Biochemist: The target is an ATPase from an Actinomycetota bacterium, possibly just one domain of it.

Target sequence: MRLRVPDVTEILARQVAAAVEEMRGMQLYKPPGVAETIDWATALGKLGTAQLDERTILATLGTVLKYREDLDKVRLHAGEVLLKKALERAAGRA

Starting minibinder: SPREFAIAFYGLSEEDWDEFEKAVSRYQAYRRRPDEDGEDLSEEEEEDLIRIVLIILDVWFLINAARAAAAAAAANQ

The two are predicted to dock like this:
Amino acid sequence: MRLRVPDVTEILARQVAAAVEEMRGMQLYKPPGVAETIDWATALGKLGTAQLDERTILATLGTVLKYREDLDKVRLHAGEVLLKKALERAAGRA
Amino acid sequence: SPREFAIAFYGLSEEDWDEFEKAVSRYQAYRRRPDEDGEDLSEEEEEDLIRIVLIILDVWFLINAARAAAAAAAANQ
């Protein structure tokens, strides 16, 4: 019928979606689209990520953003802020 | 085949695998779209994105669980 969704994957999916939403609001040259978000989620799933943290986000941004200027912008301005907002939207501070 | 392996080893039902294949097909359709300036997603596309992400993460959760179980069994060898 439908895939069972474990609590941990639902939390991670919400955090990924929230982080992408924040990135799309940062006036990037090429913000992440659907395919890039799925690629990012796939990479995070392969790593066995239970929830996002700042180090994991910054380490994997290259799979999400195609242009160096966008990578630099996200890394410089929003690594900590992006993580904080994503966690607040998904659940609350871990 | 990947289908047979997933059903037998990871414990996915036939219906679960069909849903996964549909999610992969939709992902590939999104990947083939012209990459024009990161146009805003519709509400429908955002919902679809979240659904596809959940299905993919659920499959990887099952794969990682199966790998951990196999590693634990080997360690008890």
């Amino acid at each position: 019928m439908r895939l069972r969704v474990p609590d941990v994957t639902e939390i991670l999916a919400r955090q990924v979606a929230a982080a992408v939403e924040e990135m799309r609001g940062m006036q990037l040259y090429k913000p992440p689209g659907v395919a890039e978000t799925i690629d990012w989620a796939t990479a995070l799933g392969k790593l066995g990520t239970a929830q996002l943290d700042e180090r994991t986000i910054l380490a994997t941004l290259g799979t999400v953003l195609k242009y160096r200027e966008d990578l630099d912008k996200v890394r410089l301005h929003a690594g900590e802020v992006l993580l904080k907002k994503a966690l607040e939207r998904a659940a609350g501070r871990a | 085949s990947p289908r047979e392996f997933a059903i037998a080893f990871y414990g996915l039902s036939e219906e679960d695998w069909d849903e996964f294949e549909k999610a992969v097909s939709r992902y590939q359709a999104y990947r083939r779209r012209p990459d024009e300036d990161g146009e805003d997603l519709s509400e429908e596309e955002e919902e679809d994105l979240i659904r596809i992400v959940l299905i993919i993460l659920d499959v990887w959760f099952l794969i990682n669980a199966a790998r951990a179980a196999a590693a634990a069994a080997a360690a008890n060898q």

Structural biologist: All structures and outcomes here are computed, with each effect inferred by comparing predicted interfaces rather than measured.

Biochemist: Does changing the binder's Glu19 to Arg, Ile50 to Arg and Ile56 to Phe favour binding or disfavour it?

Structural biologist: The prediction disfavours it. Position 19 is in the second helix, the others in the third. Neither the starting design nor this mutant docks convincingly, so contacts offer no explanation.

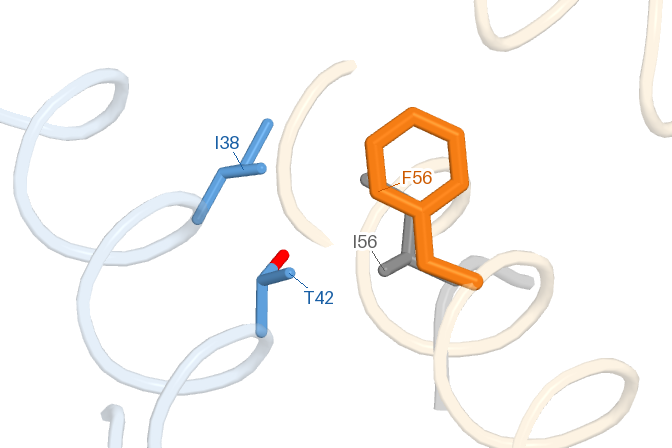
Binder Ile56 to Phe near target Ile38 and Thr42, with the old side chain gray, the new orange and target residues blue. Throughout, dashed lines are the polar contacts of just the one model drawn; the text counts only contacts that most of the models share.

Biochemist: Would Glu39 to Gly, in a loop, with Ile55 to Tyr and Phe61 to Gln, in the third helix, leave it binding any differently?

Structural biologist: Yes, more weakly, as modelled. There is again no reliable pose to interpret.

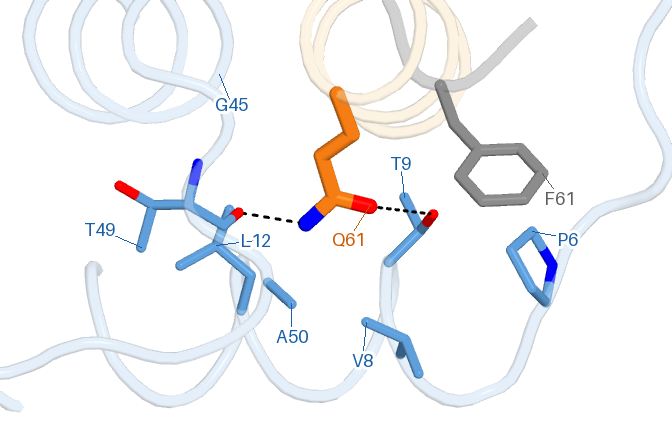
Phe61 to Gln near target Thr9, Leu12 and Gly45.

Biochemist: Which direction does binding move with Arg31 to Ala, Trp60 to His and Phe61 to Ile?

Structural biologist: Downward, in the prediction. All three side chains shrink, and the binder's placement stays uncertain.

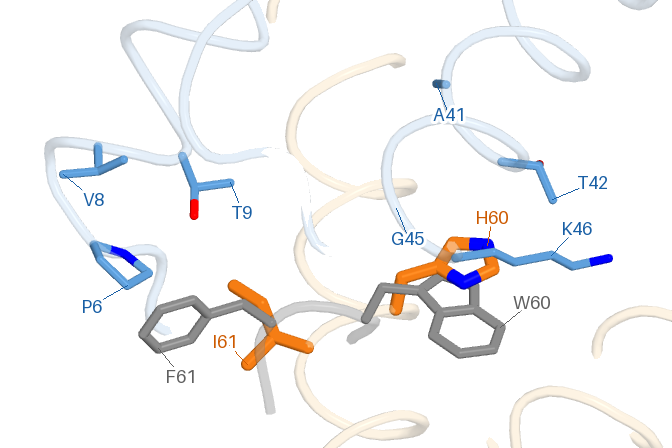
Trp60 to His and Phe61 to Ile near target Thr9, Thr42 and Lys46.

Biochemist: Do Glu19 to Asp, Asp58 to Leu and Phe61 to Ile reduce the binder's hold?

Structural biologist: Yes, the expected hold is reduced. The third helix becomes less charged, but no dependable interface appears.

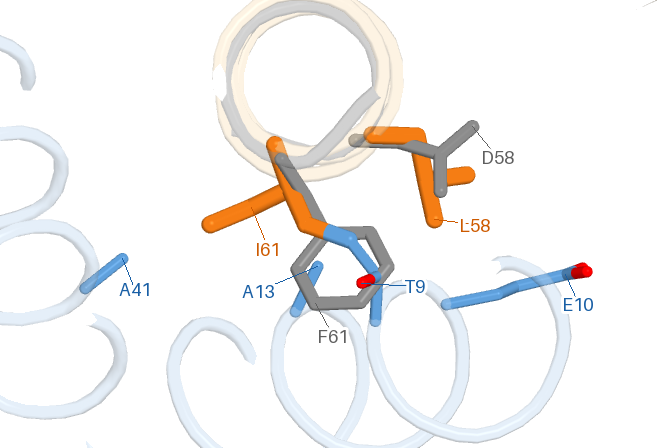
Asp58 to Leu and Phe61 to Ile near target Thr9 and Ala13, with the old binder overlaid on the new pose.

Biochemist: Do Tyr30 to Thr and Glu36 to Arg, both in the second helix, favour binding?

Structural biologist: They are predicted to disfavour it. One removes a ring and the other reverses a charge, but without a trustworthy pose I can't say which matters.

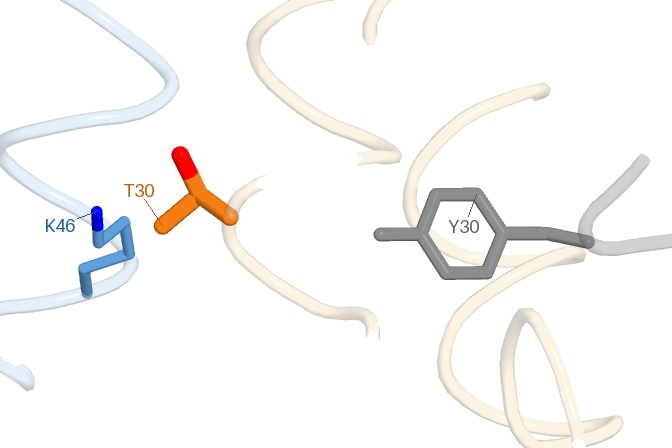
Tyr30 to Thr near target Lys46, with the old binder overlaid on the new pose.

Biochemist: Would Glu15 to Ile, Tyr27 to Arg and Asp37 to Ala, in that same helix, make any difference?

Structural biologist: Yes, computed binding is weaker, with no settled pose to show why. The starting sequence remains the best design so far.

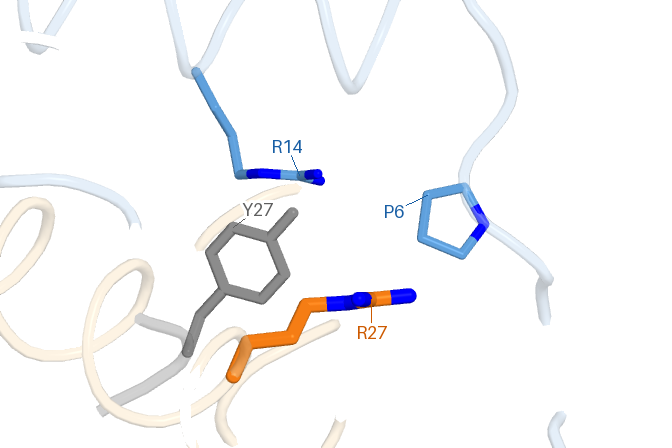
Tyr27 to Arg near target Pro6 and Arg14, with the old binder overlaid on the new pose.

Biochemist: Which way does binding move with Val53 to Leu, Leu54 to Ala and Ala74 to Glu, all in the third helix?

Structural biologist: Upward, in the prediction, and a credible pose emerges. Leu53 packs against the target's Ala13, Val16, Thr37, Ile38 and Ala41, a largely nonpolar patch spanning two helices. Ala54 grazes target Thr9, Glu10 and Ala13, while Glu74 makes no lasting contact. Perhaps leucine reaches further into the patch while alanine lets the helix approach, though their effects aren't separated. All three carry forward.

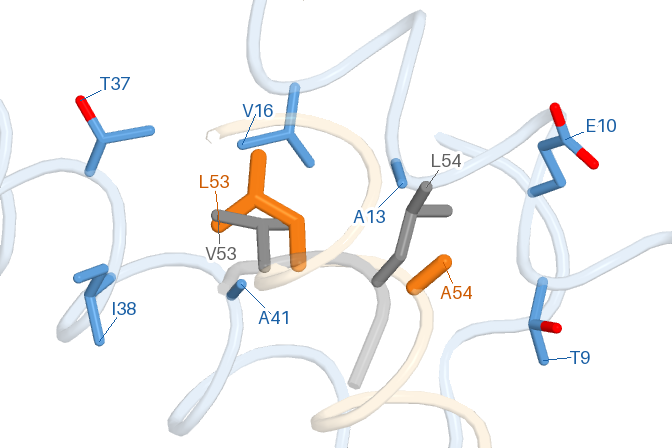
Val53 to Leu and Leu54 to Ala near target Ala13, Val16, Ile38 and Ala41.

Biochemist: From there, do Asp40 to Ser, Ile50 to Ala and Arg51 to Lys loosen the hold?

Structural biologist: Yes, the modelled hold is far weaker, and the pose becomes unreliable. Serine cannot keep loop residue Asp40's salt bridge to target Arg24, and alanine probably falls short of Ile50's packing against target Arg14 and Ala17. Arg51 has no steady contact to lose here.

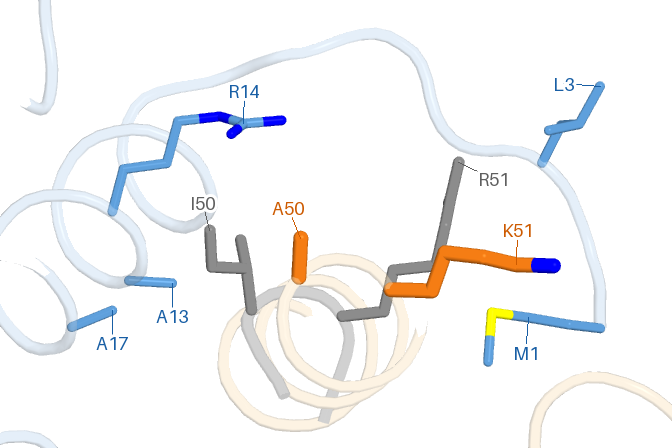
Ile50 to Ala and Arg51 to Lys near target Leu3, Arg14 and Ala17, overlaid on the earlier pose.

Biochemist: Do Leu41 to Tyr and Glu47 to Gln favour binding or disfavour it?

Structural biologist: They disfavour it in the prediction, and the docking turns doubtful. In the best design so far, loop residue Leu41 rests on target Val34, and Glu47 forms a salt bridge with target Arg14. The added bulk or the lost charge could be responsible.

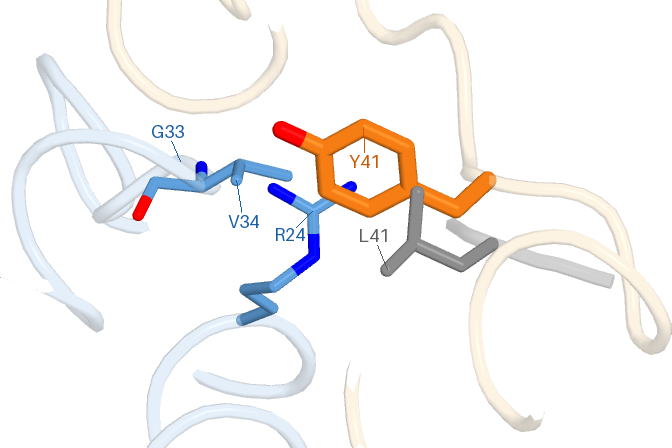
Leu41 to Tyr near target Arg24, Gly33 and Val34, overlaid on the earlier pose.

Biochemist: Would Ile50 to Val, Leu53 to Tyr and Phe61 to Tyr change binding?

Structural biologist: Yes, it is predicted to be much weaker, with no convincing pose. Tyrosine may be too large and polar for Leu53's patch, and valine shortens the side chain lying against target Arg14 and Ala17. Phe61 only brushes target Thr9 beforehand.

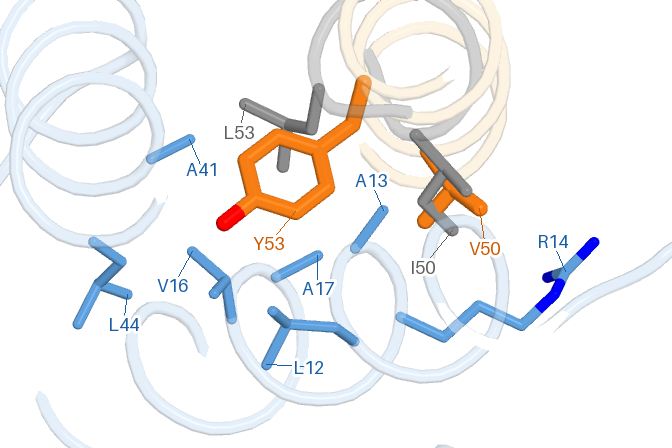
Leu53 to Tyr and Ile50 to Val near target Ala13, Ala17 and Ala41, overlaid on the earlier pose.

Biochemist: Where does binding go with Tyr27 to Ala and Trp60 to Phe?

Structural biologist: Upward, as modelled. Ala27 touches target Ile38, whereas the tyrosine lies on target Val34. Phe60 keeps tryptophan's contacts with target Gly45 and Lys46 and adds Thr42. Smaller side chains may seat the helices better, although Leu49 leaves target Thr37 and Leu53 leaves target Ala13 and Val16. This becomes the best design so far.

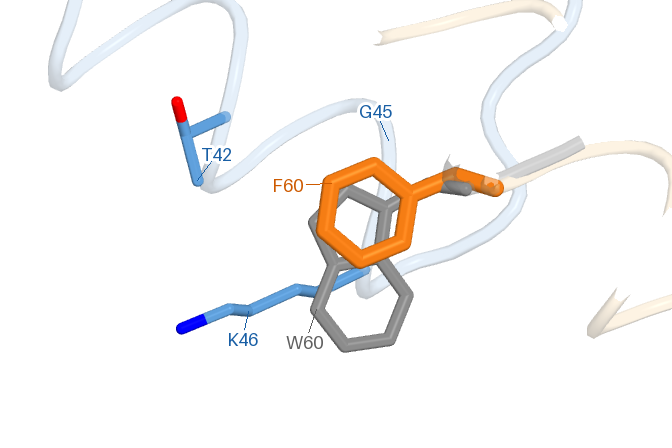
Trp60 to Phe near target Thr42, Gly45 and Lys46.

Biochemist: Do Glu46 to Tyr, Leu57 to Ile and Asp58 to Arg weaken the hold?

Structural biologist: No, the predicted hold becomes firmer. Glu46 sits close to target Glu21, so tyrosine plausibly relieves repulsion while packing on target Ala17. Ile57 keeps leucine's contacts with target Thr9, Leu12 and Ala13 and adds Ala41. Arg58 trades aspartate's salt bridge to target Arg4 for packing on Thr9. Elsewhere, Tyr30 and Leu49 meet target Val34, and Ile56 meets target Thr42. The three substitutions are kept together.

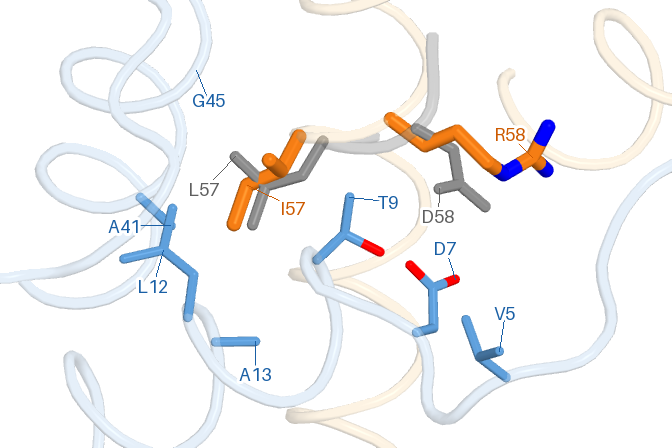
Leu57 to Ile and Asp58 to Arg near target Thr9, Leu12, Ala13 and Ala41.

Biochemist: Is binding favoured by Tyr30 to Ile, Ile50 to Phe and Phe60 to Arg?

Structural biologist: It is heavily disfavoured in the prediction, with no dependable pose. Tyr30's ring no longer covers target Val34, phenylalanine may crowd Ile50's place against target Ala13 and Arg14, and Arg60 would bring positive charge beside target Lys46. Any of these could contribute.

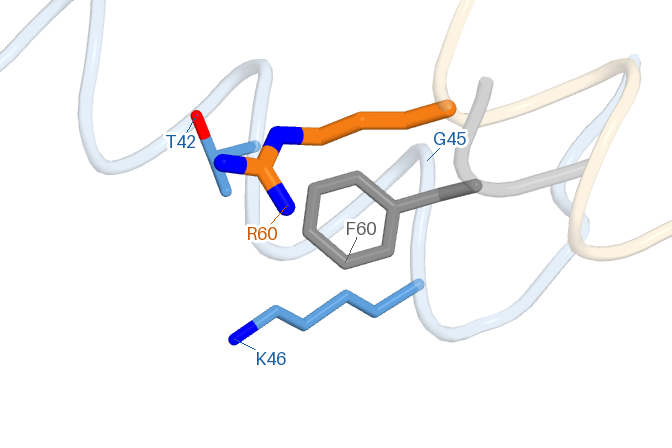
Phe60 to Arg near target Thr42, Gly45 and Lys46.

Biochemist: Would Pro34 to Val, Phe60 to Asn and Phe61 to Ala bind differently from the best design so far?

Structural biologist: Yes, more strongly, as computed. The binder's Val34 packs on the target's own Val34, where proline has no steady contact. Asn60 still meets target Thr42, Gly45 and Lys46, so a ring seems unnecessary. Ala61 just grazes target Gly45, giving up phenylalanine's packing there and on Thr9, Gly48 and Thr49.

The pose shifts, perhaps because less bulk lets the binder resettle. Asp16 and Glu19 now reach target Leu3, with Glu19 hydrogen-bonding to its backbone. Tyr30 largely leaves target Val34, and Arg31 loses target Ile38 and a salt bridge to Asp39. This mutant carries forward.

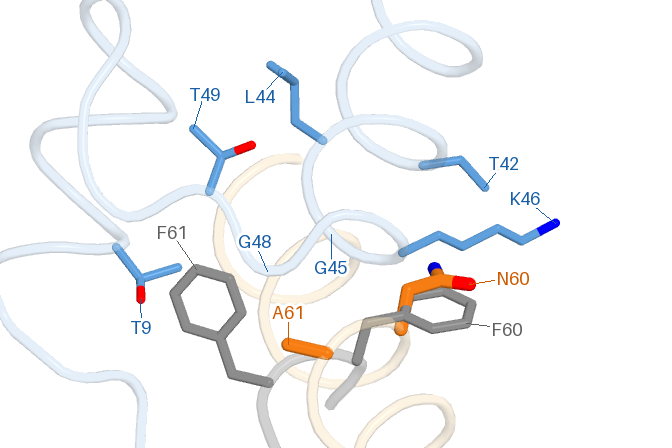
Phe61 to Ala and Phe60 to Asn near target Thr42, Gly45, Lys46 and Thr49.

Biochemist: Which direction does binding take with Ser13 to Pro, Glu14 to Pro and Ile55 to Val?

Structural biologist: It stays about flat in the prediction, so nothing is adopted. Positions 13 and 14, where the second helix begins, make no steady contact before or after. Val55 loses isoleucine's packing on target Leu3, and Asp16 and Glu19 also let go of it, suggesting that this loop contact is dispensable.

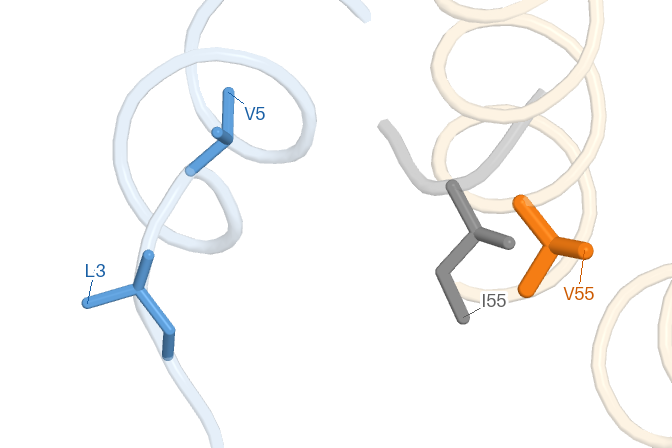
Ile55 to Val near target Leu3 and Val5.

Biochemist: Do Glu19 to Gln, Asp35 to Ser and Glu47 to Phe reduce the hold?

Structural biologist: Yes, the modelled hold is reduced, and the pose differs. Asp35 hydrogen-bonds to the backbone of target Val34 and Ala35, at the start of a helix, where a carboxylate is well suited despite nearby Glu36. Ser35 bonds to target Asp53 instead. Gln19 loses target Arg2 and Leu3, and Phe47 loses the salt bridge to target Arg14. The cost may be shared.

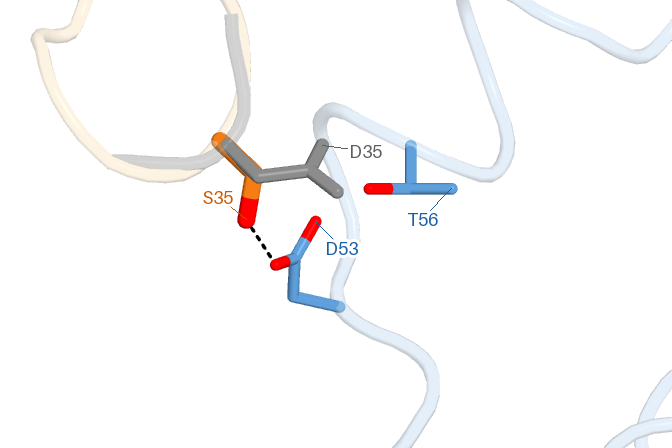
Asp35 to Ser near target Asp53 and Thr56, with the old binder overlaid on the new pose.

Biochemist: Do Tyr30 to Leu, Leu49 to Arg and Asn64 to Ile favour binding?

Structural biologist: They strongly disfavour it in the prediction, leaving the placement uncertain. Arginine puts a charge where Leu49 packs on nonpolar target Val34, and isoleucine's side chain cannot make Asn64's hydrogen bond to the backbone of target Lys46. Tyr30's contact is already marginal, so I suspect the other two more.

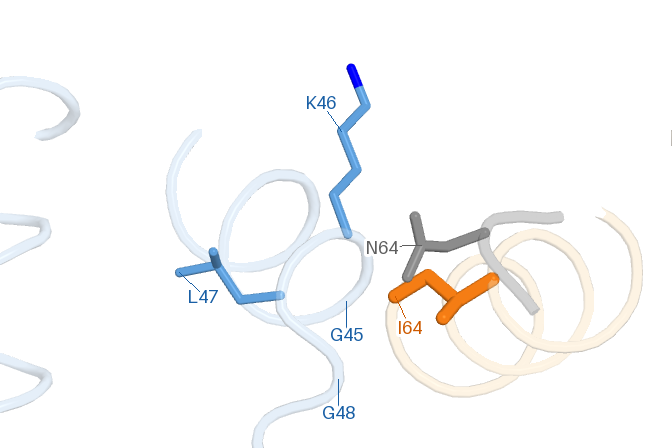
Asn64 to Ile near target Gly45, Lys46 and Leu47, overlaid on the earlier pose.

Biochemist: Would Phe5 to Glu and Ser42 to Thr alter binding?

Structural biologist: No, the prediction is essentially unchanged. Neither position, in the first helix and a loop respectively, steadily touches the target before or after. They aren't kept.

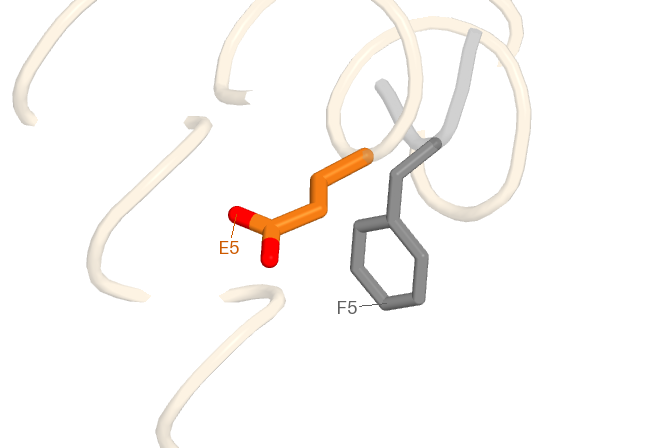
Phe5 to Glu, with no target residue close enough to draw.

Biochemist: Which way does binding move with Tyr46 to Phe, Leu49 to Tyr and Ile55 to Glu?

Structural biologist: Sharply downward, as predicted. Position 46 moves from target Ala17 to Arg93, Tyr49 leaves target Val34 and only skims Ala17 and Thr37, and Glu55 scarcely reaches target Leu3 and Val5. Asp16 and Glu19 lose Leu3 too. Gln28 gains target Val34 and Asp35 pairs with target Arg24, but Arg31 also nears that positive charge. Since losing Leu3 costs little in the Val55 mutant, the bulky Tyr49 may be disrupting the fit, though it isn't isolated.

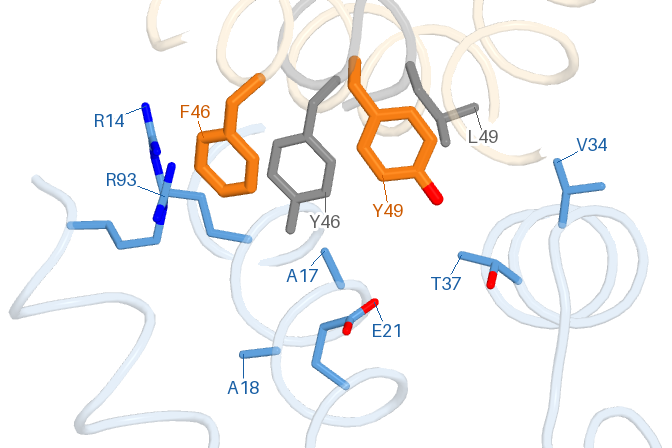
Tyr46 to Phe and Leu49 to Tyr near target Ala17, Val34, Thr37 and Arg93.

Biochemist: Which design is best overall?

Structural biologist: The mutant that introduces Val34, Asn60 and Ala61. It has a confidently modelled interface and is predicted to bind far better than the start.

Final sequence: SPREFAIAFYGLSEEDWDEFEKAVSRAQAYRRRVDEDGEDLSEEEYEDLIRILAIIIRVNALINAARAAAAAAEANQ

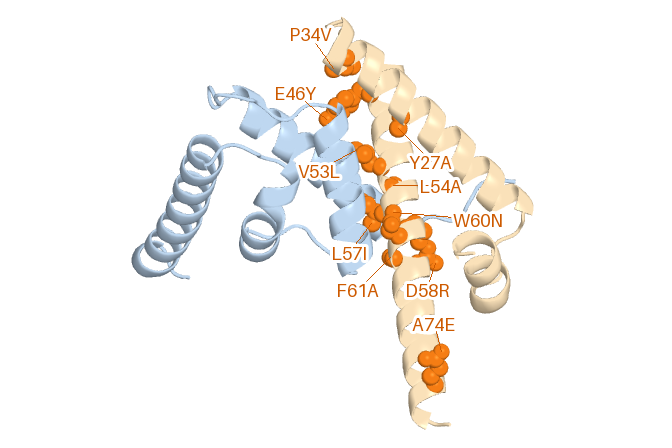
The final complex, with the target pale blue, the binder pale orange and side chains that differ from the start as orange spheres.

Biochemist: What does this target want from a binder?

Structural biologist: The predictions favour medium-sized aliphatic side chains along the binder's third helix. Ile50 covers target Ala13, Arg14 and Ala17, Leu53 covers Thr37, Ile38 and Ala41, Ile56 covers Ala41 and Thr42, and Ile57 covers Thr9, Leu12, Ala13 and Ala41. Leu49 and the binder's Val34 flank target Val34, while alanines at 27, 54 and 61 seem to leave room for a close fit.

Around that core, they favour Glu47 opposite target Arg14, Asp35 and Asn64 bonding to the target's backbone, and an uncharged residue at 46, near target Glu21.

They argue against replacing Ile50, aromatic bulk at 49 or 53, and arginine at 49 or 60. Every mutant changes several positions, so these individual preferences remain inferences.